Mutating an antibody Fv against the UPF0235 protein TERTU_0220

The target was TERTU_0220, a UPF0235 family protein from Gammaproteobacteria. The antibody's site on it comprised a strand, the loop that follows, and a neighbouring helix.

Target sequence: MPDHYQWHADHLILHCVLQPKASSDAFAGLQADRLKIRITAPPTDGKANAHLVKYLARQFGVAKSDIEIVRGQLSRQKTLQINHPKHIPADALVEQPKI

Starting heavy and light variable domains: VH: EVQLVQSGAEVKKPGESLKISCKGSGYTFTDSPLGWVRQMPGKGLEWMGMIFPDADEIRYSPSFQGQVTISADKSITTAYLQWSSLKASDTAMYYCARILDSGYTPGMDPWGQGTLVTVSS VL: DIVMTQTPLSSPVTLGQPASISCRSSQSLLYINGNILLSWLQQRPGQPPRLLIYKASNRFSGVPDRFSGSGAGTDFTLKISRVEAEDVGVYYCMQSLQLPLTFGGGTKVEIK

In silico complex, binder last:
Amino acid sequence: MPDHYQWHADHLILHCVLQPKASSDAFAGLQADRLKIRITAPPTDGKANAHLVKYLARQFGVAKSDIEIVRGQLSRQKTLQINHPKHIPADALVEQPKI
Amino acid sequence: EVQLVQSGAEVKKPGESLKISCKGSGYTFTDSPLGWVRQMPGKGLEWMGMIFPDADEIRYSPSFQGQVTISADKSITTAYLQWSSLKASDTAMYYCARILDSGYTPGMDPWGQGTLVTVSS
Amino acid sequence: DIVMTQTPLSSPVTLGQPASISCRSSQSLLYINGNILLSWLQQRPGQPPRLLIYKASNRFSGVPDRFSGSGAGTDFTLKISRVEAEDVGVYYCMQSLQLPLTFGGGTKVEIK
Repeated sequence: MPDHYQWHADHLILHCVLQPKASSDAFAGLQADRLKIRITAPPTDGKANAHLVKYLARQFGVAKSDIEIVRGQLSRQKTLQINHPKHIPADALVEQPKI
Repeated sequence: EVQLVQSGAEVKKPGESLKISCKGSGYTFTDSPLGWVRQMPGKGLEWMGMIFPDADEIRYSPSFQGQVTISADKSITTAYLQWSSLKASDTAMYYCARILDSGYTPGMDPWGQGTLVTVSS
Repeated sequence: DIVMTQTPLSSPVTLGQPASISCRSSQSLLYINGNILLSWLQQRPGQPPRLLIYKASNRFSGVPDRFSGSGAGTDFTLKISRVEAEDVGVYYCMQSLQLPLTFGGGTKVEIK
């Protein structure tokens, strides 16, 4: 049972571990109970965070303002809130709620 | 009430090891990083590094990488700062502080009372 | 690294008069959610620092309203409208946008 996400009525909670300064943006499977996400952003935490939000907004089909880093701003391990995702990328390993 | 309580003052000689502690209470210890700050006598504040206790993720300032070891024991809500071989230049006040890293209430609060480390030959 | 530069180094003030402290960052402290990740700390003589102001202008819990913060971009100001004896100490700005966390050099407020 994956623990890297939880659905709530109006949002998805996603637990990830970030690998910045990668050669490409990609979901990279699970590491423990977190989704590994590679991003091409520079190594500063502020730029990595901005790039992550931009990447996830495109992947989940939402505006950047629909994605919030609710924990781990300064950590490689982050918890994100994604409001009303329009699309669930297959590689995020997230199952849509039934109904 | 959120509190950080540090271990007592230390008087050491160069070459000795030392491990000082910072015990947190009144909050969920694993929810926030805990940082260490040095204040040399008569000088300003220097961020040494921090630990994310839920992940055992440790981040050092480049100036302190390899000079100290930061660790934590979640079961007793305690963080540690450790030297394997003290130098006279390590004489300073050392603070721990909870780092507020959500982007909504940034900063460092609370701070521990400080641990004075005196290293003299 | 983000360099934080404070002025003045020392601010002797007559009791009951205002004090003003400046902080400049080497780059913008604007976070992706629109918040400015600039904080002000107060360190009274012989005490640990305490948080005064967060997000450039928000007073932390228990901080008197004579303290106010302002600024945007890279230029920030802490003001004490009427300095009291208990306000003696060193004031630091700090940024928490990125690692390493960095502090200004400090401004000593003292009664003349």

All structures and binding effects described here were predicted, not measured. Numbering runs sequentially along each chain. Antibody residues are marked heavy or light, and unmarked residues belong to the target.

The first variant carried heavy Y104S in CDR-H3, where the tyrosine had rested against E68 and hydrogen-bonded to it. With this mutation, the antibody was predicted to hold the target more firmly, and it became the best design so far. Serine kept the hydrogen bond, and light Y31 gained one to N49. A small hydroxyl side chain apparently served the glutamate without needing a ring.

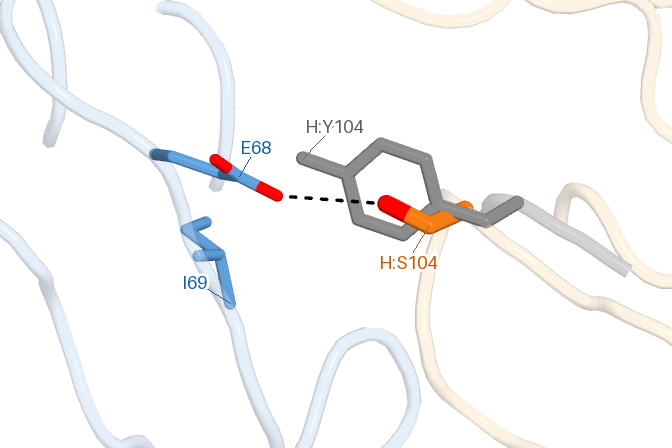
Heavy Y104S beside E68 and I69, with the old side chain gray, the new one orange and target residues blue. Throughout, dashed lines are the polar contacts of just the one model drawn; a bond that most other predictions lack is treated as absent in the text.

Heavy S32M lengthened a CDR-H1 serine that only grazed R71. The computed verdict was neutral for binding, and the mutation was not kept. Methionine also just brushed R71, so the added length seemed to find no useful surface.

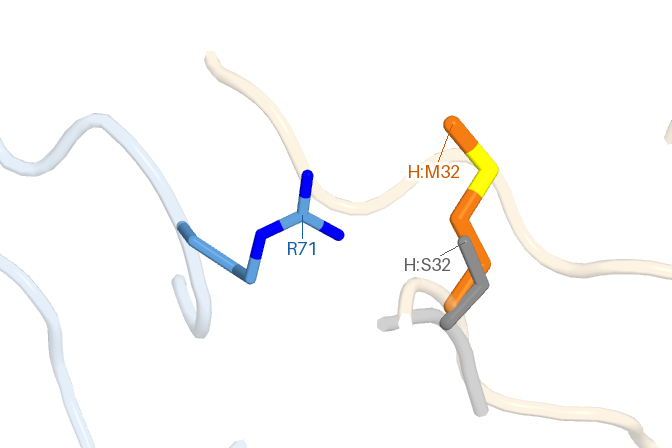
Heavy S32M beside R71.

Light S96T added a methyl group to a CDR-L3 residue whose backbone hydrogen-bonded to Q73. Predicted affinity came out about even with the best design so far, and serine stayed. Threonine made the same bond, as was reasonable for a main-chain contact.

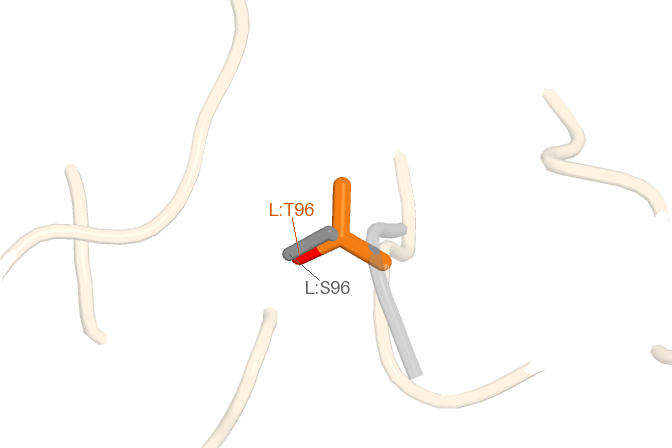
Close-up of light S96T.

Light L99M replaced a CDR-L3 leucine that lay against L74. The variant showed reduced binding in the model and was set aside. Methionine lost the L74 contact and only skimmed T44, probably giving up hydrophobic packing for little in return.

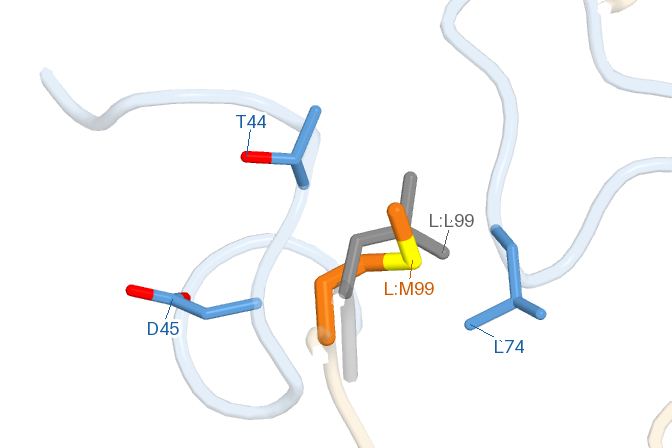
Light L99M with T44, D45 and L74.

Heavy S102M changed a CDR-H3 serine in slight contact with V70. Predicted binding was severely impaired, so serine remained. The variant could not be placed reliably on the target. The faint original contact did little to explain this, though methionine may have been too large or too nonpolar to sit beside the strand.

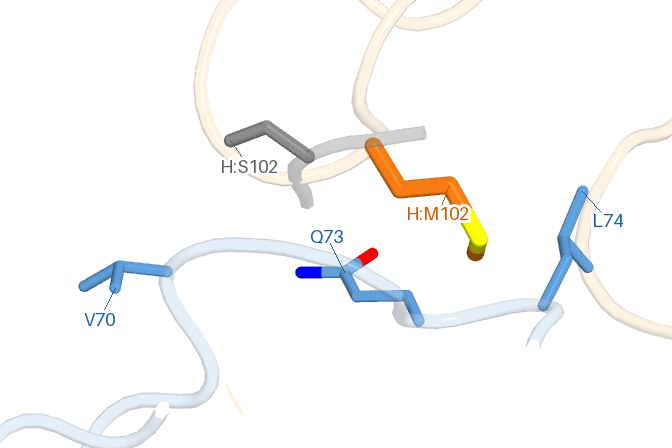
Heavy S102M with V70, Q73 and L74.

Heavy T30N altered a CDR-H1 threonine with no consistent target contact. The prediction was that it left binding essentially unchanged, and it was not adopted. The asparagine's backbone hydrogen-bonded to R71, a reminder that a new contact need not bring a net gain.

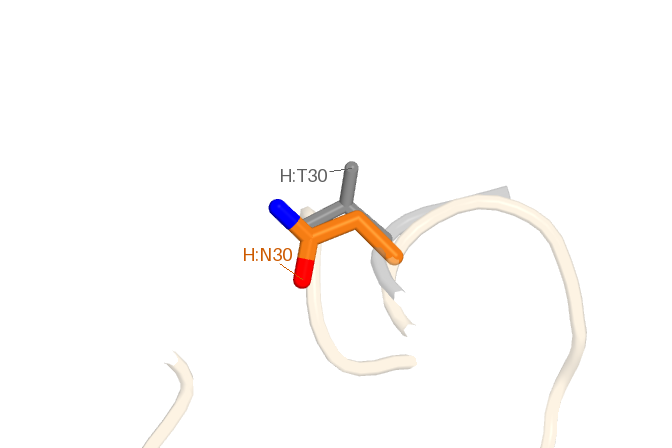
Close-up of heavy T30N.

Heavy E57Y replaced a CDR-H2 glutamate that packed against S75 and R76, hydrogen-bonded to S75 and the R76 backbone, and formed a salt bridge with R76. With tyrosine, the modelled antibody held the target far less firmly, and glutamate was retained. No dependable bound arrangement emerged. Exchanging a negative charge for a bulky ring likely suited this polar, basic patch poorly.

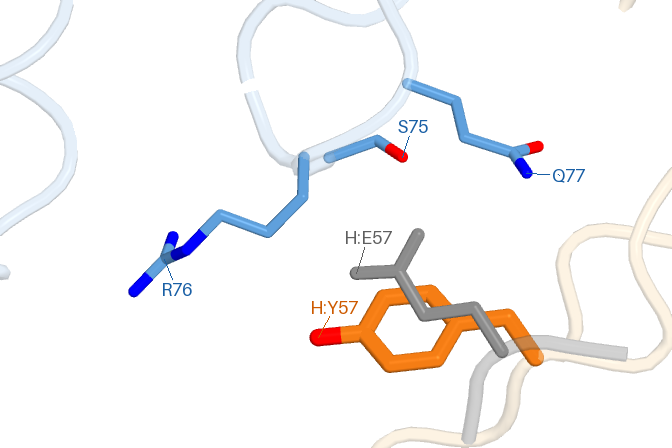
Heavy E57Y with S75, R76 and Q77.

Heavy T30I put a hydrophobic side chain in place of the CDR-H1 threonine that lacked a stable partner. The computed effect on binding was neutral, and threonine stayed. Isoleucine made the same backbone bond to R71 as asparagine had, suggesting that side-chain identity mattered little here.

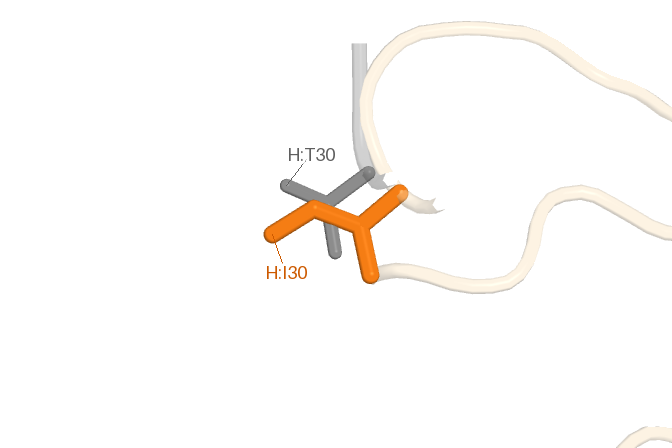
Close-up of heavy T30I.

Heavy D31E extended a CDR-H1 aspartate that leaned on R71 and bonded to it through its own backbone. Expected affinity came out level with the best design so far, which stood. Glutamate kept the packing but lost the bond. Preserving a negative charge near the arginine may have been enough.

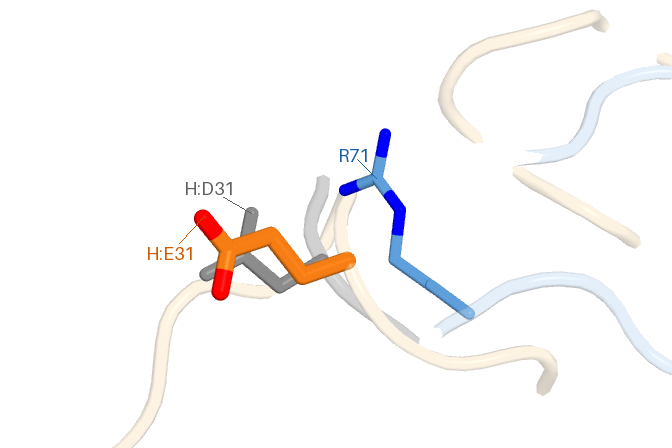
Heavy D31E beside R71.

Light L99D introduced a charge where the CDR-L3 leucine met L74. The variant showed weaker predicted binding and was dropped. Its position on the target was uncertain, but aspartate would be a poor partner for L74 and might be repelled by nearby D45.

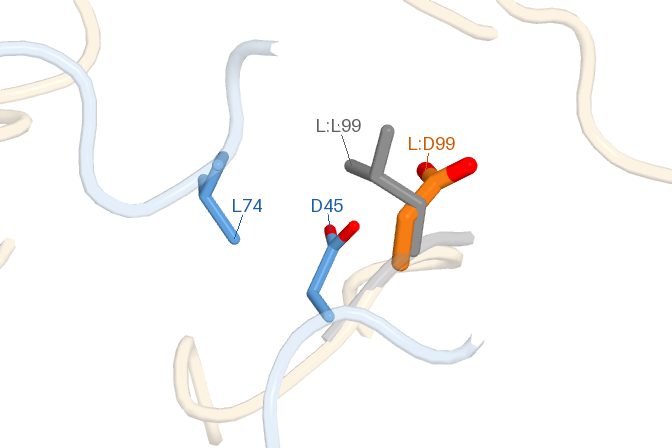
Light L99D with D45 and L74.

Light Y31Q replaced a CDR-L1 tyrosine that hydrogen-bonded to N49 and packed against Q73. Modelled binding was greatly improved, making this the best design so far. Glutamine hydrogen-bonded to Q73, while heavy D101 gained a main-chain bond with G72, a bond to the Q73 backbone and packing against Q73. Some contacts disappeared: heavy A55 with Q77, heavy E57 with the R76 backbone, and light I32 with N49. The slimmer amide probably let the target loop settle against CDR-H3, outweighing those losses.

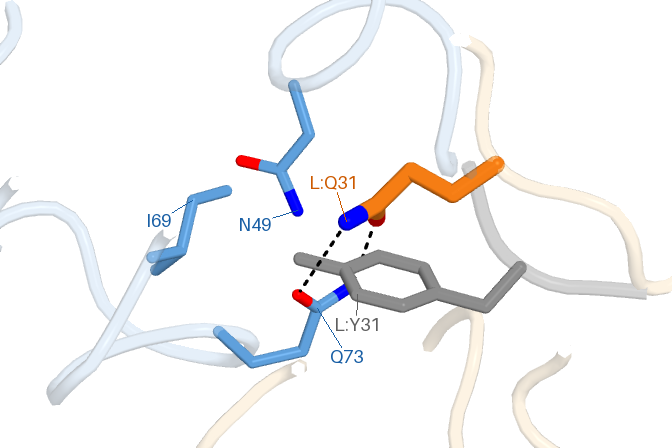
Light Y31Q with N49, I69 and Q73.

Heavy S32Y placed a ring at a CDR-H1 serine that now had no lasting target contact. The antibody was predicted to hold the target about as firmly, and the mutation was left out. Tyrosine found no steady partner either. Hydrogen bonds from heavy D101 to the G72 backbone and from the light L97 backbone to Q73 were lost without evident cost.

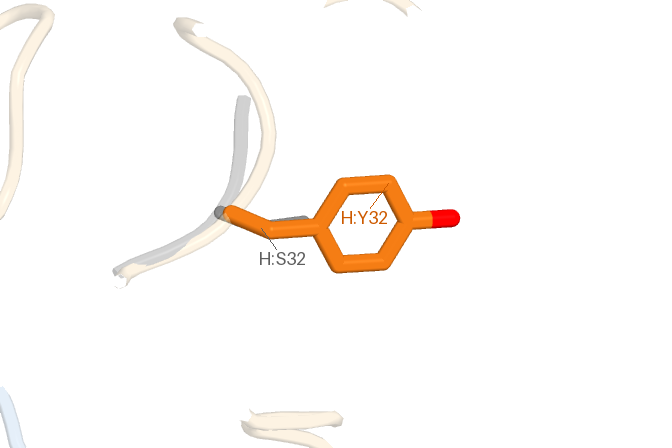
Close-up of heavy S32Y.

Heavy D101G removed a CDR-H3 side chain that nestled against G72, Q73 and L74 and hydrogen-bonded to their backbone. The residue's main chain also paired with G72 and Q73. The computed verdict was strongly destabilizing for binding, and aspartate stayed. The model gave no trustworthy placement. Glycine has no carboxylate to accept bonds from backbone amides, and its flexibility may also have loosened CDR-H3.

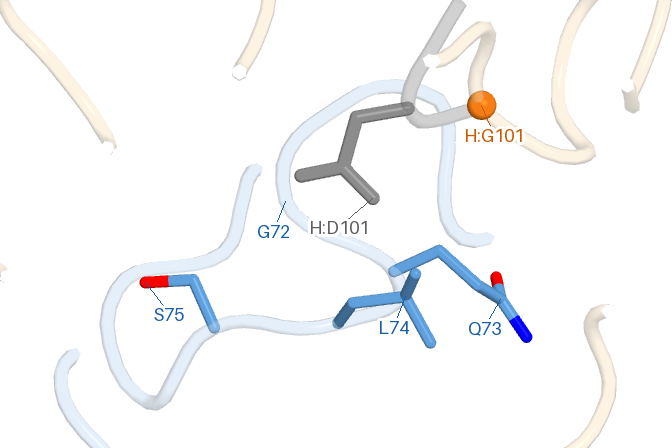
Heavy D101G with G72, Q73, L74 and S75.

Heavy I99M changed a CDR-H3 isoleucine that lightly touched L74. Predicted affinity came out behind the best design so far, so isoleucine was kept. Methionine touched L74 just as lightly, but heavy D101 no longer packed against L74, and light L97 lost its backbone bond to Q73. The branched isoleucine may have helped indirectly by supporting the shape of CDR-H3.

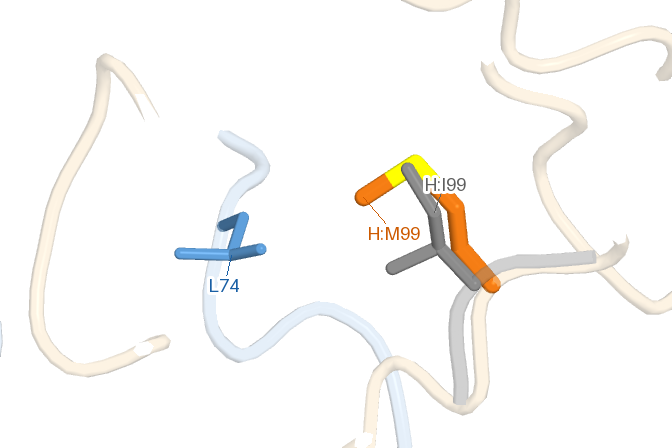
Heavy I99M beside L74.

Light N35R replaced a CDR-L1 asparagine that hydrogen-bonded to E68. The variant showed reduced binding in the prediction and was discarded. Yet arginine packed against E68, formed a salt bridge with it and bonded to the S65 backbone, while heavy S104 gained packing and a backbone bond with E68. These contacts did not explain the result. The cost of desolvating and ordering a long, charged side chain was one possibility.

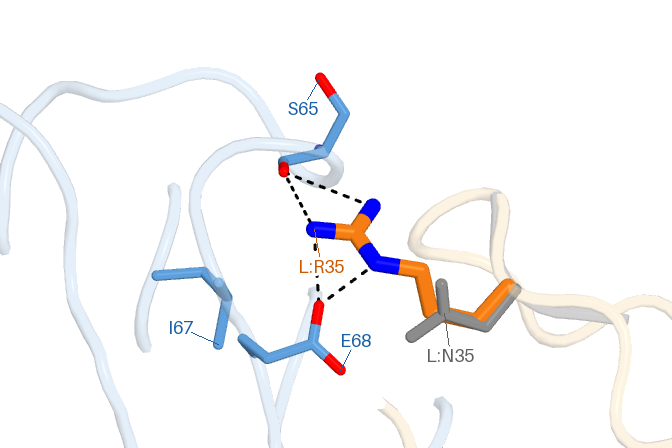
Light N35R with S65, I67 and E68.

Light L99H exchanged the CDR-L3 leucine resting on L74 for a polar ring. Computed binding improved, and the variant became the best design so far. The histidine's backbone hydrogen-bonded to D45, and heavy R59 regained the salt bridge with D45 seen in the starting design. Histidine gave up the L74 contact but, unlike methionine or aspartate, apparently compensated by favoring an arrangement that engaged D45.

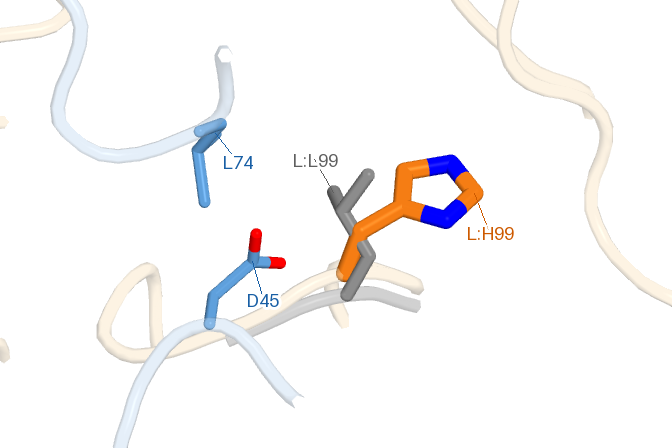
Light L99H with D45 and L74.

Heavy D101G was then tried with light H99 in place, where the aspartate still packed against G72, Q73 and L74 and bonded to their backbone. The prediction was that it greatly weakened binding, and it was rejected. Again no reliable complex emerged, suggesting that the contacts at D45 could not replace this grip on the loop.

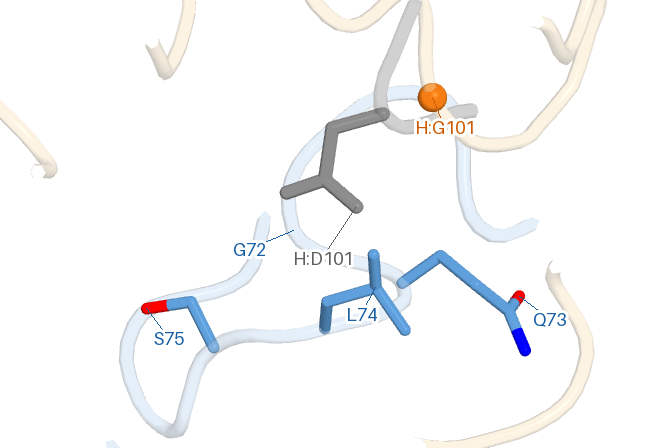
Heavy D101G laid onto the earlier design's pose, with G72, Q73, L74 and S75.

The best design overall combined heavy Y104S, light Y31Q and light L99H. It was predicted to bind far better than the start, and its interface was modelled with confidence.

Final sequences: VH: EVQLVQSGAEVKKPGESLKISCKGSGYTFTDSPLGWVRQMPGKGLEWMGMIFPDADEIRYSPSFQGQVTISADKSITTAYLQWSSLKASDTAMYYCARILDSGSTPGMDPWGQGTLVTVSS VL: DIVMTQTPLSSPVTLGQPASISCRSSQSLLQINGNILLSWLQQRPGQPPRLLIYKASNRFSGVPDRFSGSGAGTDFTLKISRVEAEDVGVYYCMQSLQHPLTFGGGTKVEIK

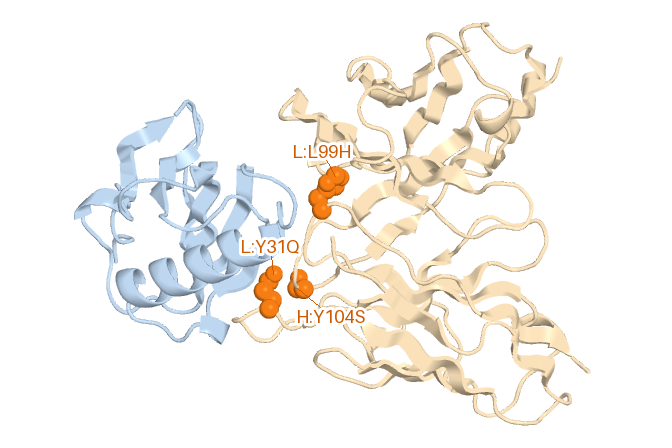
The final complex, with the target pale blue, the antibody pale orange and side chains that differ from the start as orange spheres.

The predictions favored a binder that gripped the target loop from G72 to S75. Aspartate at heavy 101 bonded to the loop's backbone, glutamine at light 31 to Q73, and glutamate at heavy 57 to S75. Heavy M50, heavy F52 and light L101, none of them varied, gave L74 hydrophobic surroundings. Along the strand from E68 to V70, small polar side chains were preferred: serine at heavy 102 and 104, and asparagine at light 35. Histidine did best at light 99, engaging D45 through its backbone alongside heavy R59. Acidic heavy D31 and heavy D54 paired with R71, while the mutations tried at heavy 30 to 32 made little difference.

The predictions disfavored glycine at heavy 101, tyrosine at heavy 57, heavy 104 or light 31, methionine at heavy 99, heavy 102 or light 99, and aspartate at light 99. Arginine at light 35 also fell short despite its added contacts. On the whole, they favored compact polar side chains fitted to the strand and loop, around a hydrophobic seat for L74.